# Mutations at the interface of a minibinder and a beta-ketoacyl synthase III domain protein

The target is a beta-ketoacyl-[acyl-carrier-protein] synthase III N-terminal domain-containing protein, and the sequence used may represent one domain of it.

Target sequence: MTSDYEEVGIGSFACTFGDLECKPEDIPDFDALWQAVSPGTDFAVMGCATFRKMSGQAEEYVVDAIRRTLLGAVVSPQDIDHIVFATSDPTLALLSHDFAVRVLDAVGLVGCVPHVLSYQRCCSSLTALRYGRQLFSDPYVANVVVVGLDFTPDDRDRVRTYAVFGDAAASCLLTRRDPGRVRLVSSAIQVDVDGLRGRDSIMSRKKVADSALSSVLHASGRQLEQITKVFAANLHQPLTLFNAAAAGFQPDKLHFADTLSAYGHCGNCDWMINLVDYHERFGILPGELYLAQASAQGFYACGLLEGSVS

Starting design, a 71-residue helical minibinder: MSLIDNTIYFTYQLFVHASDEEDREFLLELLYYFMGLSDNPDVIKEIKERIEDTLENDDFIGDDDYLSYLY

Predicted starting complex, target first:
């Protein structure tokens, strides 16, 4: 382990949710939508009470999240070397010409190189975190912003078999100058091509998750039992517990239920939302281990995070 | 009804709808795992009886669409 001042710290997490608070049951034709995706299960047990909807342009919420990250870190926009945008839906990355330019201009990110990752669906922001950390192989890189964005333009598309979708942007700073809130100890993004084709099984999905977790634990020399909390995806409550058990986590290791209730599934933003919520309620403690995780059809991603010592 | 009990019912639905034998065996392991976490003896009794009936009578639905509820 190198000096803490030479490691990349990750901090100043900021979440900007849609400005409108909505109930899933108030979506037009909700009963028909739920009946079409449900196996006859009562919606009330799925755990989402409300979701947030963006009434404005998505870039406004991204800009707000980035500004709050930079303010919290006390970092000038001119000192940001790279920004990595992440979204679950690659078609959303094309919603407007010059999206990146408008964000760079609005924040004042002069000289900042923009990147976008979206092919990993809800795993895209963890991929962006891994990618952003690797940019520090260039010794002149001092500051990188990672920002996730997910939103659903049509409310009729929010109710899915696995989740109720809400709108959010989530941002953090990777930096050499500050230990941050956490450091990334190890990460893995695993793909199953048969799963991408919809030709998988529960066991094949478990094998992908096991491979990712084994890789993260082996690379770090850590054991599964050392993880204090998992920042899980905000899928339907029974499904999130099912997926956690398949990966070897007891229910009391998960942190997701309160944010699922308030915000629904915010795509690739969920792990940051849950990290922020956990820190606000309980505090991320120095040296303790946390697991950020995300899943999507054909993908599983996780990042092992350690509370920063400072 | 508790979140653990809801998860038991969810997992049981997957178990009876699963068409793949290896998936069925794993789902059964998870069912017993979650039942071990439940503090509701009525749910545990109900689900154990349903499992026994399903296994004894080979009464699986066997729906190839069961994976649509997972992510």

The site includes a largely nonpolar helical surface formed by target Ile202, Met203, Pro238, Leu239, Leu241, Phe242 and Ala245, which faces binder helices 1 and 2. Binder helix 4 and the C-terminal tail lie by the target loops bearing Thr161, Tyr162 and Gln297.

All structures and binding effects here come from computation and await testing in the laboratory. Each mutant is built on the running best and compared with it. Residues belong to the binder unless assigned to the target.

## L30I/Y71K

Leu30 in helix 2 rests on target Phe242 and Ala245. The terminal Tyr71 touches target Tyr162, Ala296 and Gln297, with hydrogen bonds to target Ser295 and Gln297. The mutant scores above the starting design and becomes the running best. Ile30 keeps both partners, while Lys71 retains target Tyr162 and the Gln297 bond. Phe34 also reaches target Leu241, so helix 2 may sit more snugly, though neither mutation can be credited alone.

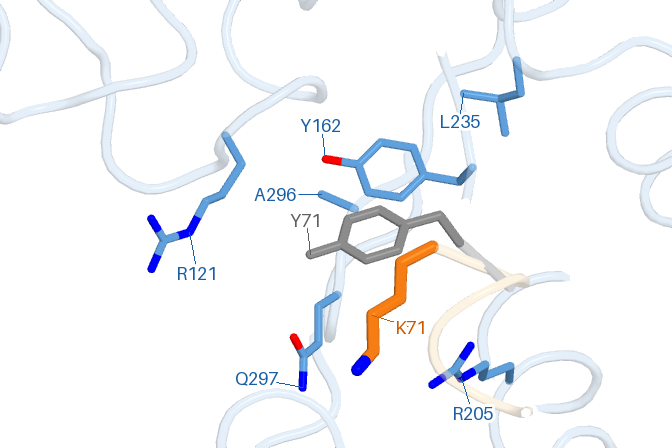
Y71K near target Tyr162 and Gln297, with the old side chain in gray, the new one in orange and target residues in blue. Each close-up shows one of several predicted models, with close polar atoms joined by dashes; only those that persist from model to model count as bonds in the text.

## E22D/Y69L

Glu22 in helix 2 contacts target Met203, and Tyr69 in helix 4 lies against target Pro39 and Thr161. Predicted binding is about the same, and the running best stands. Asp22 only grazes target Met203, as Leu69 does target Thr161 and Leu239, suggesting that the original contacts contribute little.

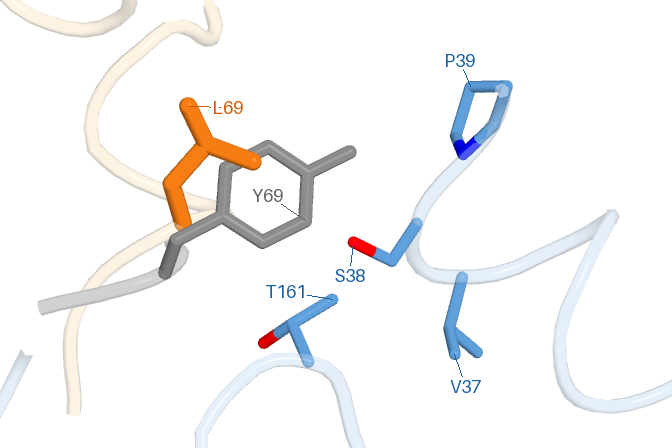
Y69L beside target Val37, Pro39 and Thr161.

## F10I/Y69K

Phe10 in helix 1 covers target Pro238 and Leu239, while Tyr69 meets target Pro39 and Thr161. This pair is predicted to weaken binding. Ile10 reaches only target Pro238, Lys69 stays on target Thr161, and Ile4, Ser68 and Leu70 each lose an interaction. Reduced nonpolar coverage, the added positive charge or both could be responsible.

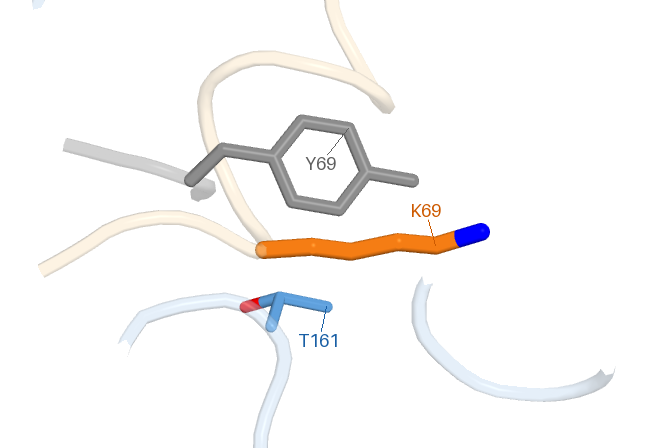
Y69K by target Thr161, with the old binder laid onto the new pose.

## F34Y/S68N

Phe34 in helix 2 sits on target Leu241, Phe242 and Ala245, and the Ser68 backbone in helix 4 hydrogen-bonds to target Thr161. The mutant scores level with the running best and is not kept. Tyr34 bonds to the backbone of target Leu241 and trades target Phe242 for Pro251, changes that may cancel. Asn68 preserves the backbone bond.

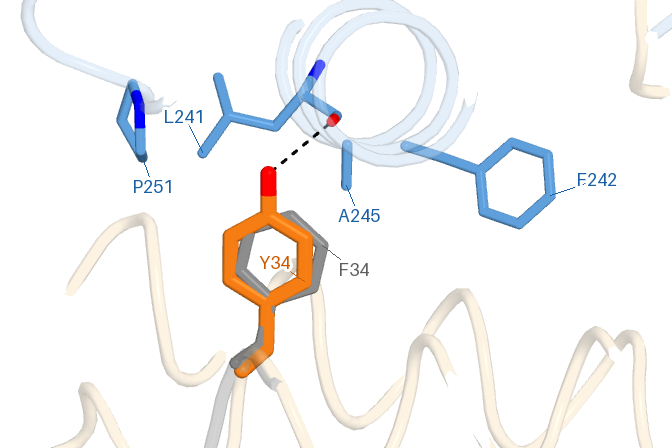
F34Y among target Leu241, Phe242, Ala245 and Pro251.

## Y33V/K71N

Tyr33 in helix 2 leans on target Ala245, and Lys71 engages target Tyr162 and Gln297. The result is a predicted loss. Val33 makes no lasting contact, and Asn71 keeps only target Tyr162. Both replacements are shorter, so either may lack the reach its position needs.

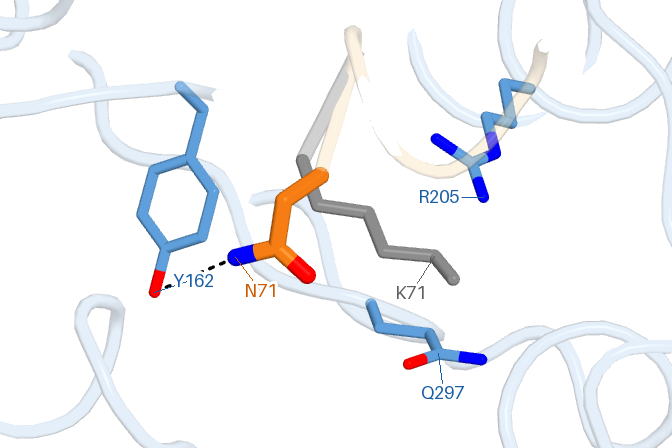
K71N near target Tyr162, Arg205 and Gln297.

## L14P/F34L

Leu14 in helix 1 touches target Phe242, while Phe34 spans target Leu241, Phe242 and Ala245. By the model, this mutant is less likely to bind. Pro14 has no stable partner, and Leu34 merely brushes target Ala245. The likely costs are lost packing around target Phe242 and a proline that interrupts the helix's backbone hydrogen bonding.

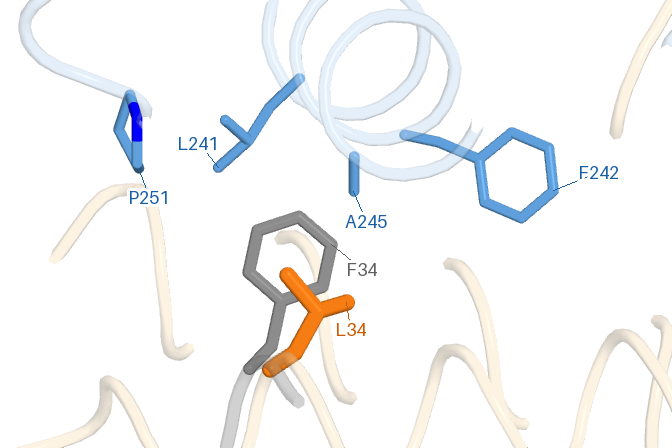
F34L facing target Leu241, Phe242 and Ala245.

## S68A/Y69V

Ser68 bonds through its backbone to target Thr161, and Tyr69 contacts target Pro39 and Thr161. Little change in binding is predicted, so the running best stays. Ala68 keeps the bond, which needs no serine hydroxyl, and Val69 still touches target Thr161. The ring at position 69 again appears dispensable.

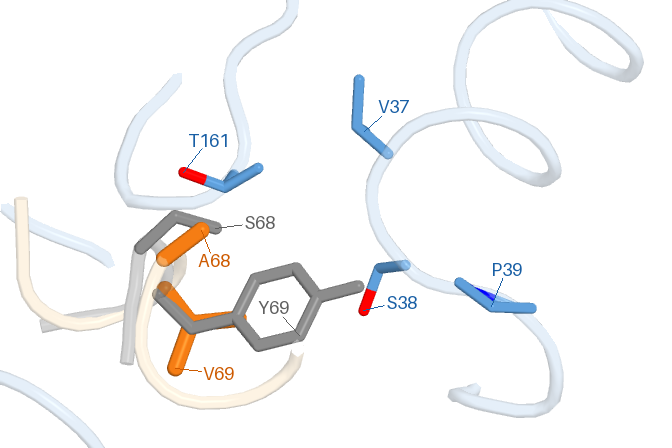
S68A/Y69V alongside target Val37, Pro39 and Thr161.

## F26L/L37Q

In helix 2, Phe26 bridges target Ile202, Met203, Lys206 and Ala246, and Leu37 meets target Pro251. The mutant scores below the running best. Leu26 falls short of target Ala246, Gln37 only skims target Gln250 and Pro251, and Ile30 shifts from target Ala245 to Ala246. Thinner nonpolar packing probably outweighs a new hydrogen bond from Tyr33 to target Gln250.

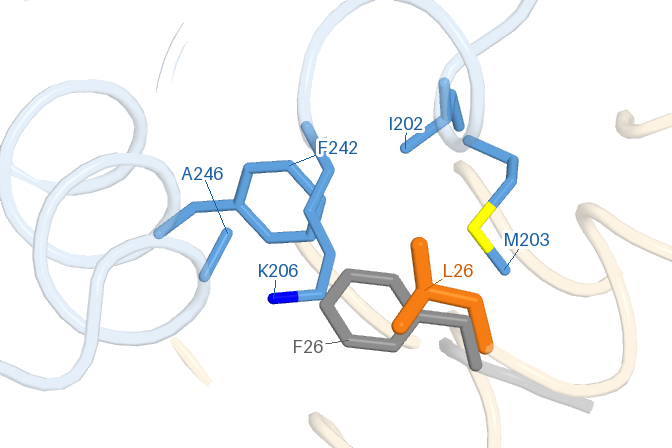
F26L among target Ile202, Met203, Lys206 and Ala246.

## N6I/L70I

Asn6 in helix 1 touches target Val45, and Leu70 in the tail nestles against target Ile202, Leu239 and Phe242. Together the mutations are predicted to strengthen binding, and both are carried forward. Ile6 adds target Pro238. Ile70 keeps the leucine's partners and adds packing and a backbone hydrogen bond to target Arg205. A nonpolar side chain plausibly suits the valine and proline beside position 6, but the two contributions are not separated.

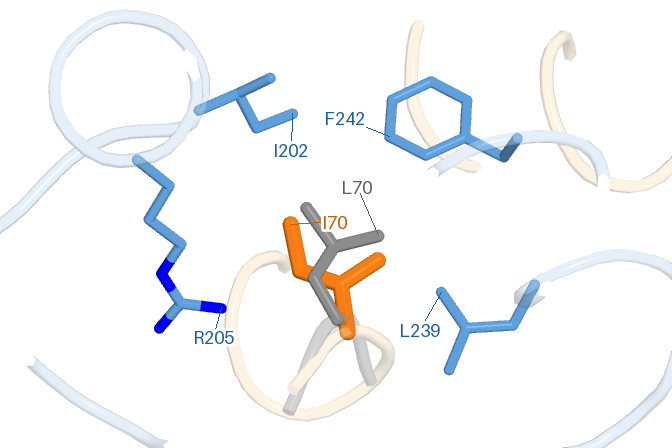
L70I with target Ile202, Arg205, Leu239 and Phe242.

## Q13M/Y69E

Gln13 in helix 1 has no consistent partner, and Tyr69 now rests on target Pro39. A predicted gain makes this mutant the running best. Met13 lightly touches target Thr41, while Glu69 packs against target Thr161 and hydrogen-bonds to it. Tyr66 and Leu67 leave target Ile202, Tyr66 and Ile70 gain target Thr161, and the Ser68 backbone bonds to target Arg205. This rearrangement may underlie the gain, although Met13 could also contribute.

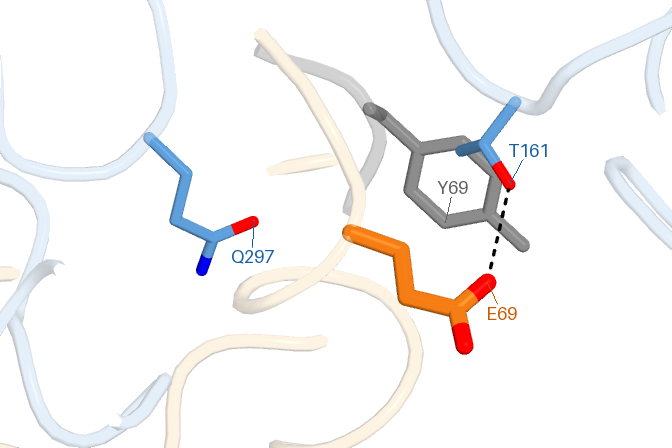
Y69E near target Thr161 and Gln297, with the old binder superimposed on the new pose.

## L14F/F26L

Leu14 contacts target Phe242, and Phe26 lies across target Ile202, Met203, Lys206 and Ala246. Exchanging the two side chains is predicted to diminish binding. Phe14 adds target Ile202, but Leu26 again misses target Ala246, and Ile4 and Thr7 lose target Pro251 and Leu241, respectively. A ring at position 14 seems unable to stand in for one at 26 and may itself displace helix 1.

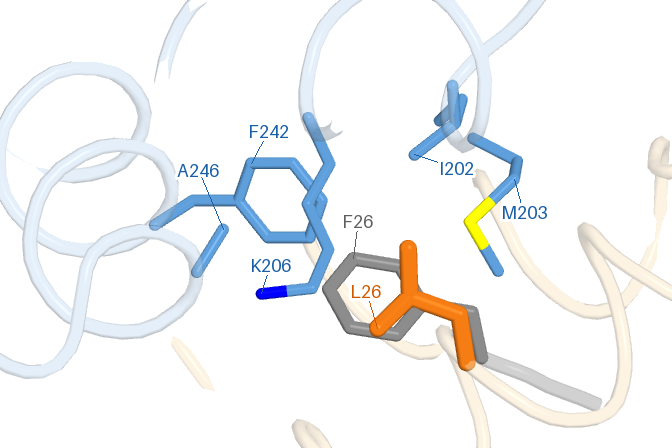
F26L beside target Ile202, Lys206, Phe242 and Ala246.

## Y33R/S68I

Tyr33 lies against target Ala245, and the Ser68 backbone bonds to target Arg205. The mutant scores below the running best. Arg33 replaces packing with a hydrogen bond to the backbone of target Ala245. Ile68 keeps its bond and adds target Leu239, but Tyr66 leaves target Thr161 and Glu69 loses its bond there. Removing the ring or unsettling helix 4 could explain the loss.

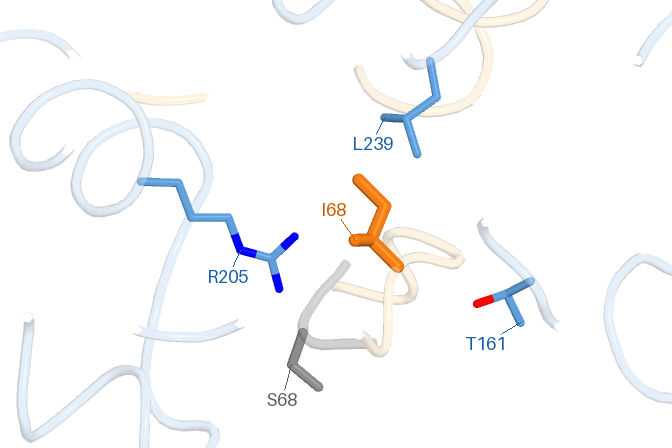
S68I near target Thr161, Arg205 and Leu239, with the old binder overlaid on the new pose.

## M13Q/F34H

Met13 grazes target Thr41, while Phe34 covers target Leu241, Phe242 and Ala245. The model makes this mutant less likely to bind. Gln13 has no persistent contact, His34 meets the same patch only faintly, and Glu69 now bonds to target Thr161 through its backbone. The smaller, more polar histidine probably suits the greasy patch poorly, though the reversion at position 13 may share the cost.

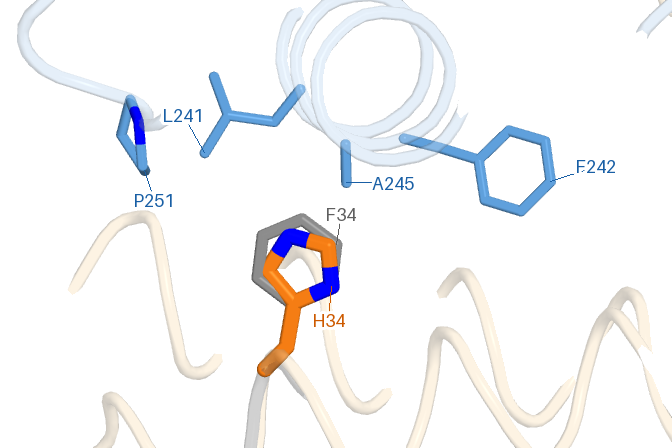
F34H opposite target Leu241, Phe242 and Ala245.

## I6M/Y33V

Ile6 contacts target Val45 and Pro238, and Tyr33 touches target Ala245. The predicted loss is large. Met6 gives up target Pro238, Val33 again finds no steady partner, and Tyr66 and Ile70 leave target Thr161. Loosening both helices along with the C-terminal end may account for the size of the drop.

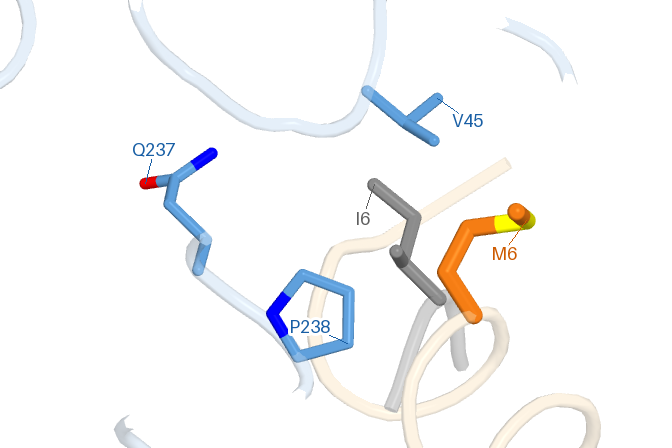
I6M next to target Val45, Gln237 and Pro238.

## I6M/I70M

Ile6 sits on target Val45 and Pro238. Ile70 touches target Thr161 and Leu239, and its backbone bonds to target Arg205. Binding is predicted to weaken. Met6 again lacks target Pro238, while Met70 lies against target Arg205 and Leu239 without the hydrogen bond. Branched isoleucine may fit one or both positions better than flexible methionine.

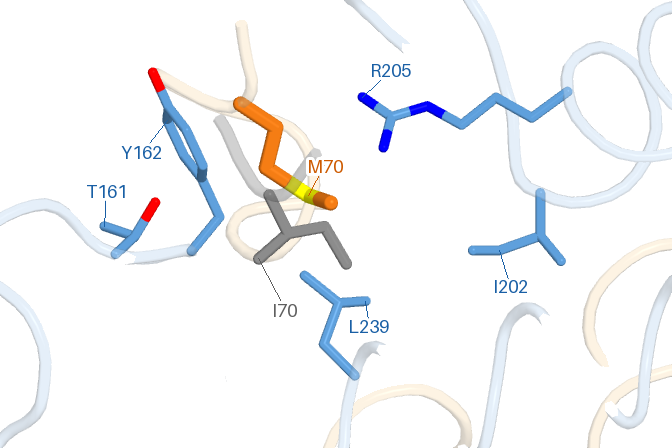
I70M among target Thr161, Arg205 and Leu239.

## The overall best: N6I/Q13M/L30I/Y69E/L70I/Y71K

The best design combines L30I/Y71K, N6I/L70I and Q13M/Y69E. It scores far above the starting design, and its interface is predicted with confidence.

Final sequence: MSLIDITIYFTYMLFVHASDEEDREFLLEILYYFMGLSDNPDVIKEIKERIEDTLENDDFIGDDDYLSEIK

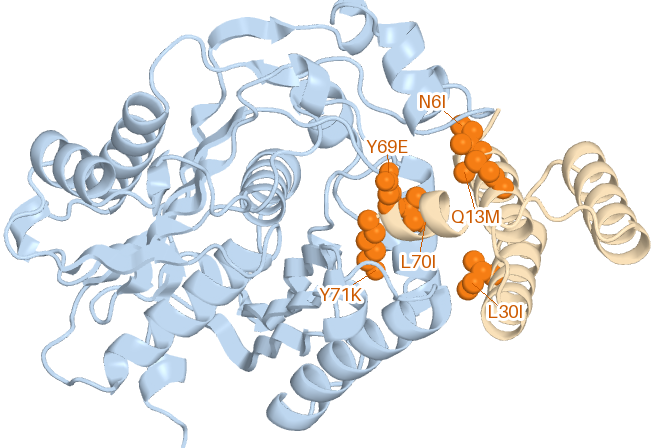
The final complex, with the target in pale blue, the binder in pale orange and side chains that differ from the start as orange spheres.

## What the predictions favor

Because the mutations come in pairs, preferences at single positions are inferences. The predictions favor broad nonpolar coverage of the target helices: Ile6 and Phe10 around target Pro238, Leu14 and Ile30 on target Phe242, Leu37 on target Pro251, and large aromatic rings at positions 26, 33 and 34. Tyrosine appears tolerated at 34. Asp23 bonds to the backbone of target Ile202 and Met203 in both the starting and final designs, but its importance is untested.

At the C-terminal end, the favored combination is a small or polar residue at 68, Glu69 bonding to target Thr161, Ile70 on target Leu239, and Lys71. Predicted losses accompany methionine at 6 or 70, proline or phenylalanine at 14, glutamine at 37, isoleucine at 68, lysine at 69 and asparagine at 71. Most consistently, the predictions argue against giving up the phenylalanine or tyrosine rings at positions 10, 26, 33 and 34.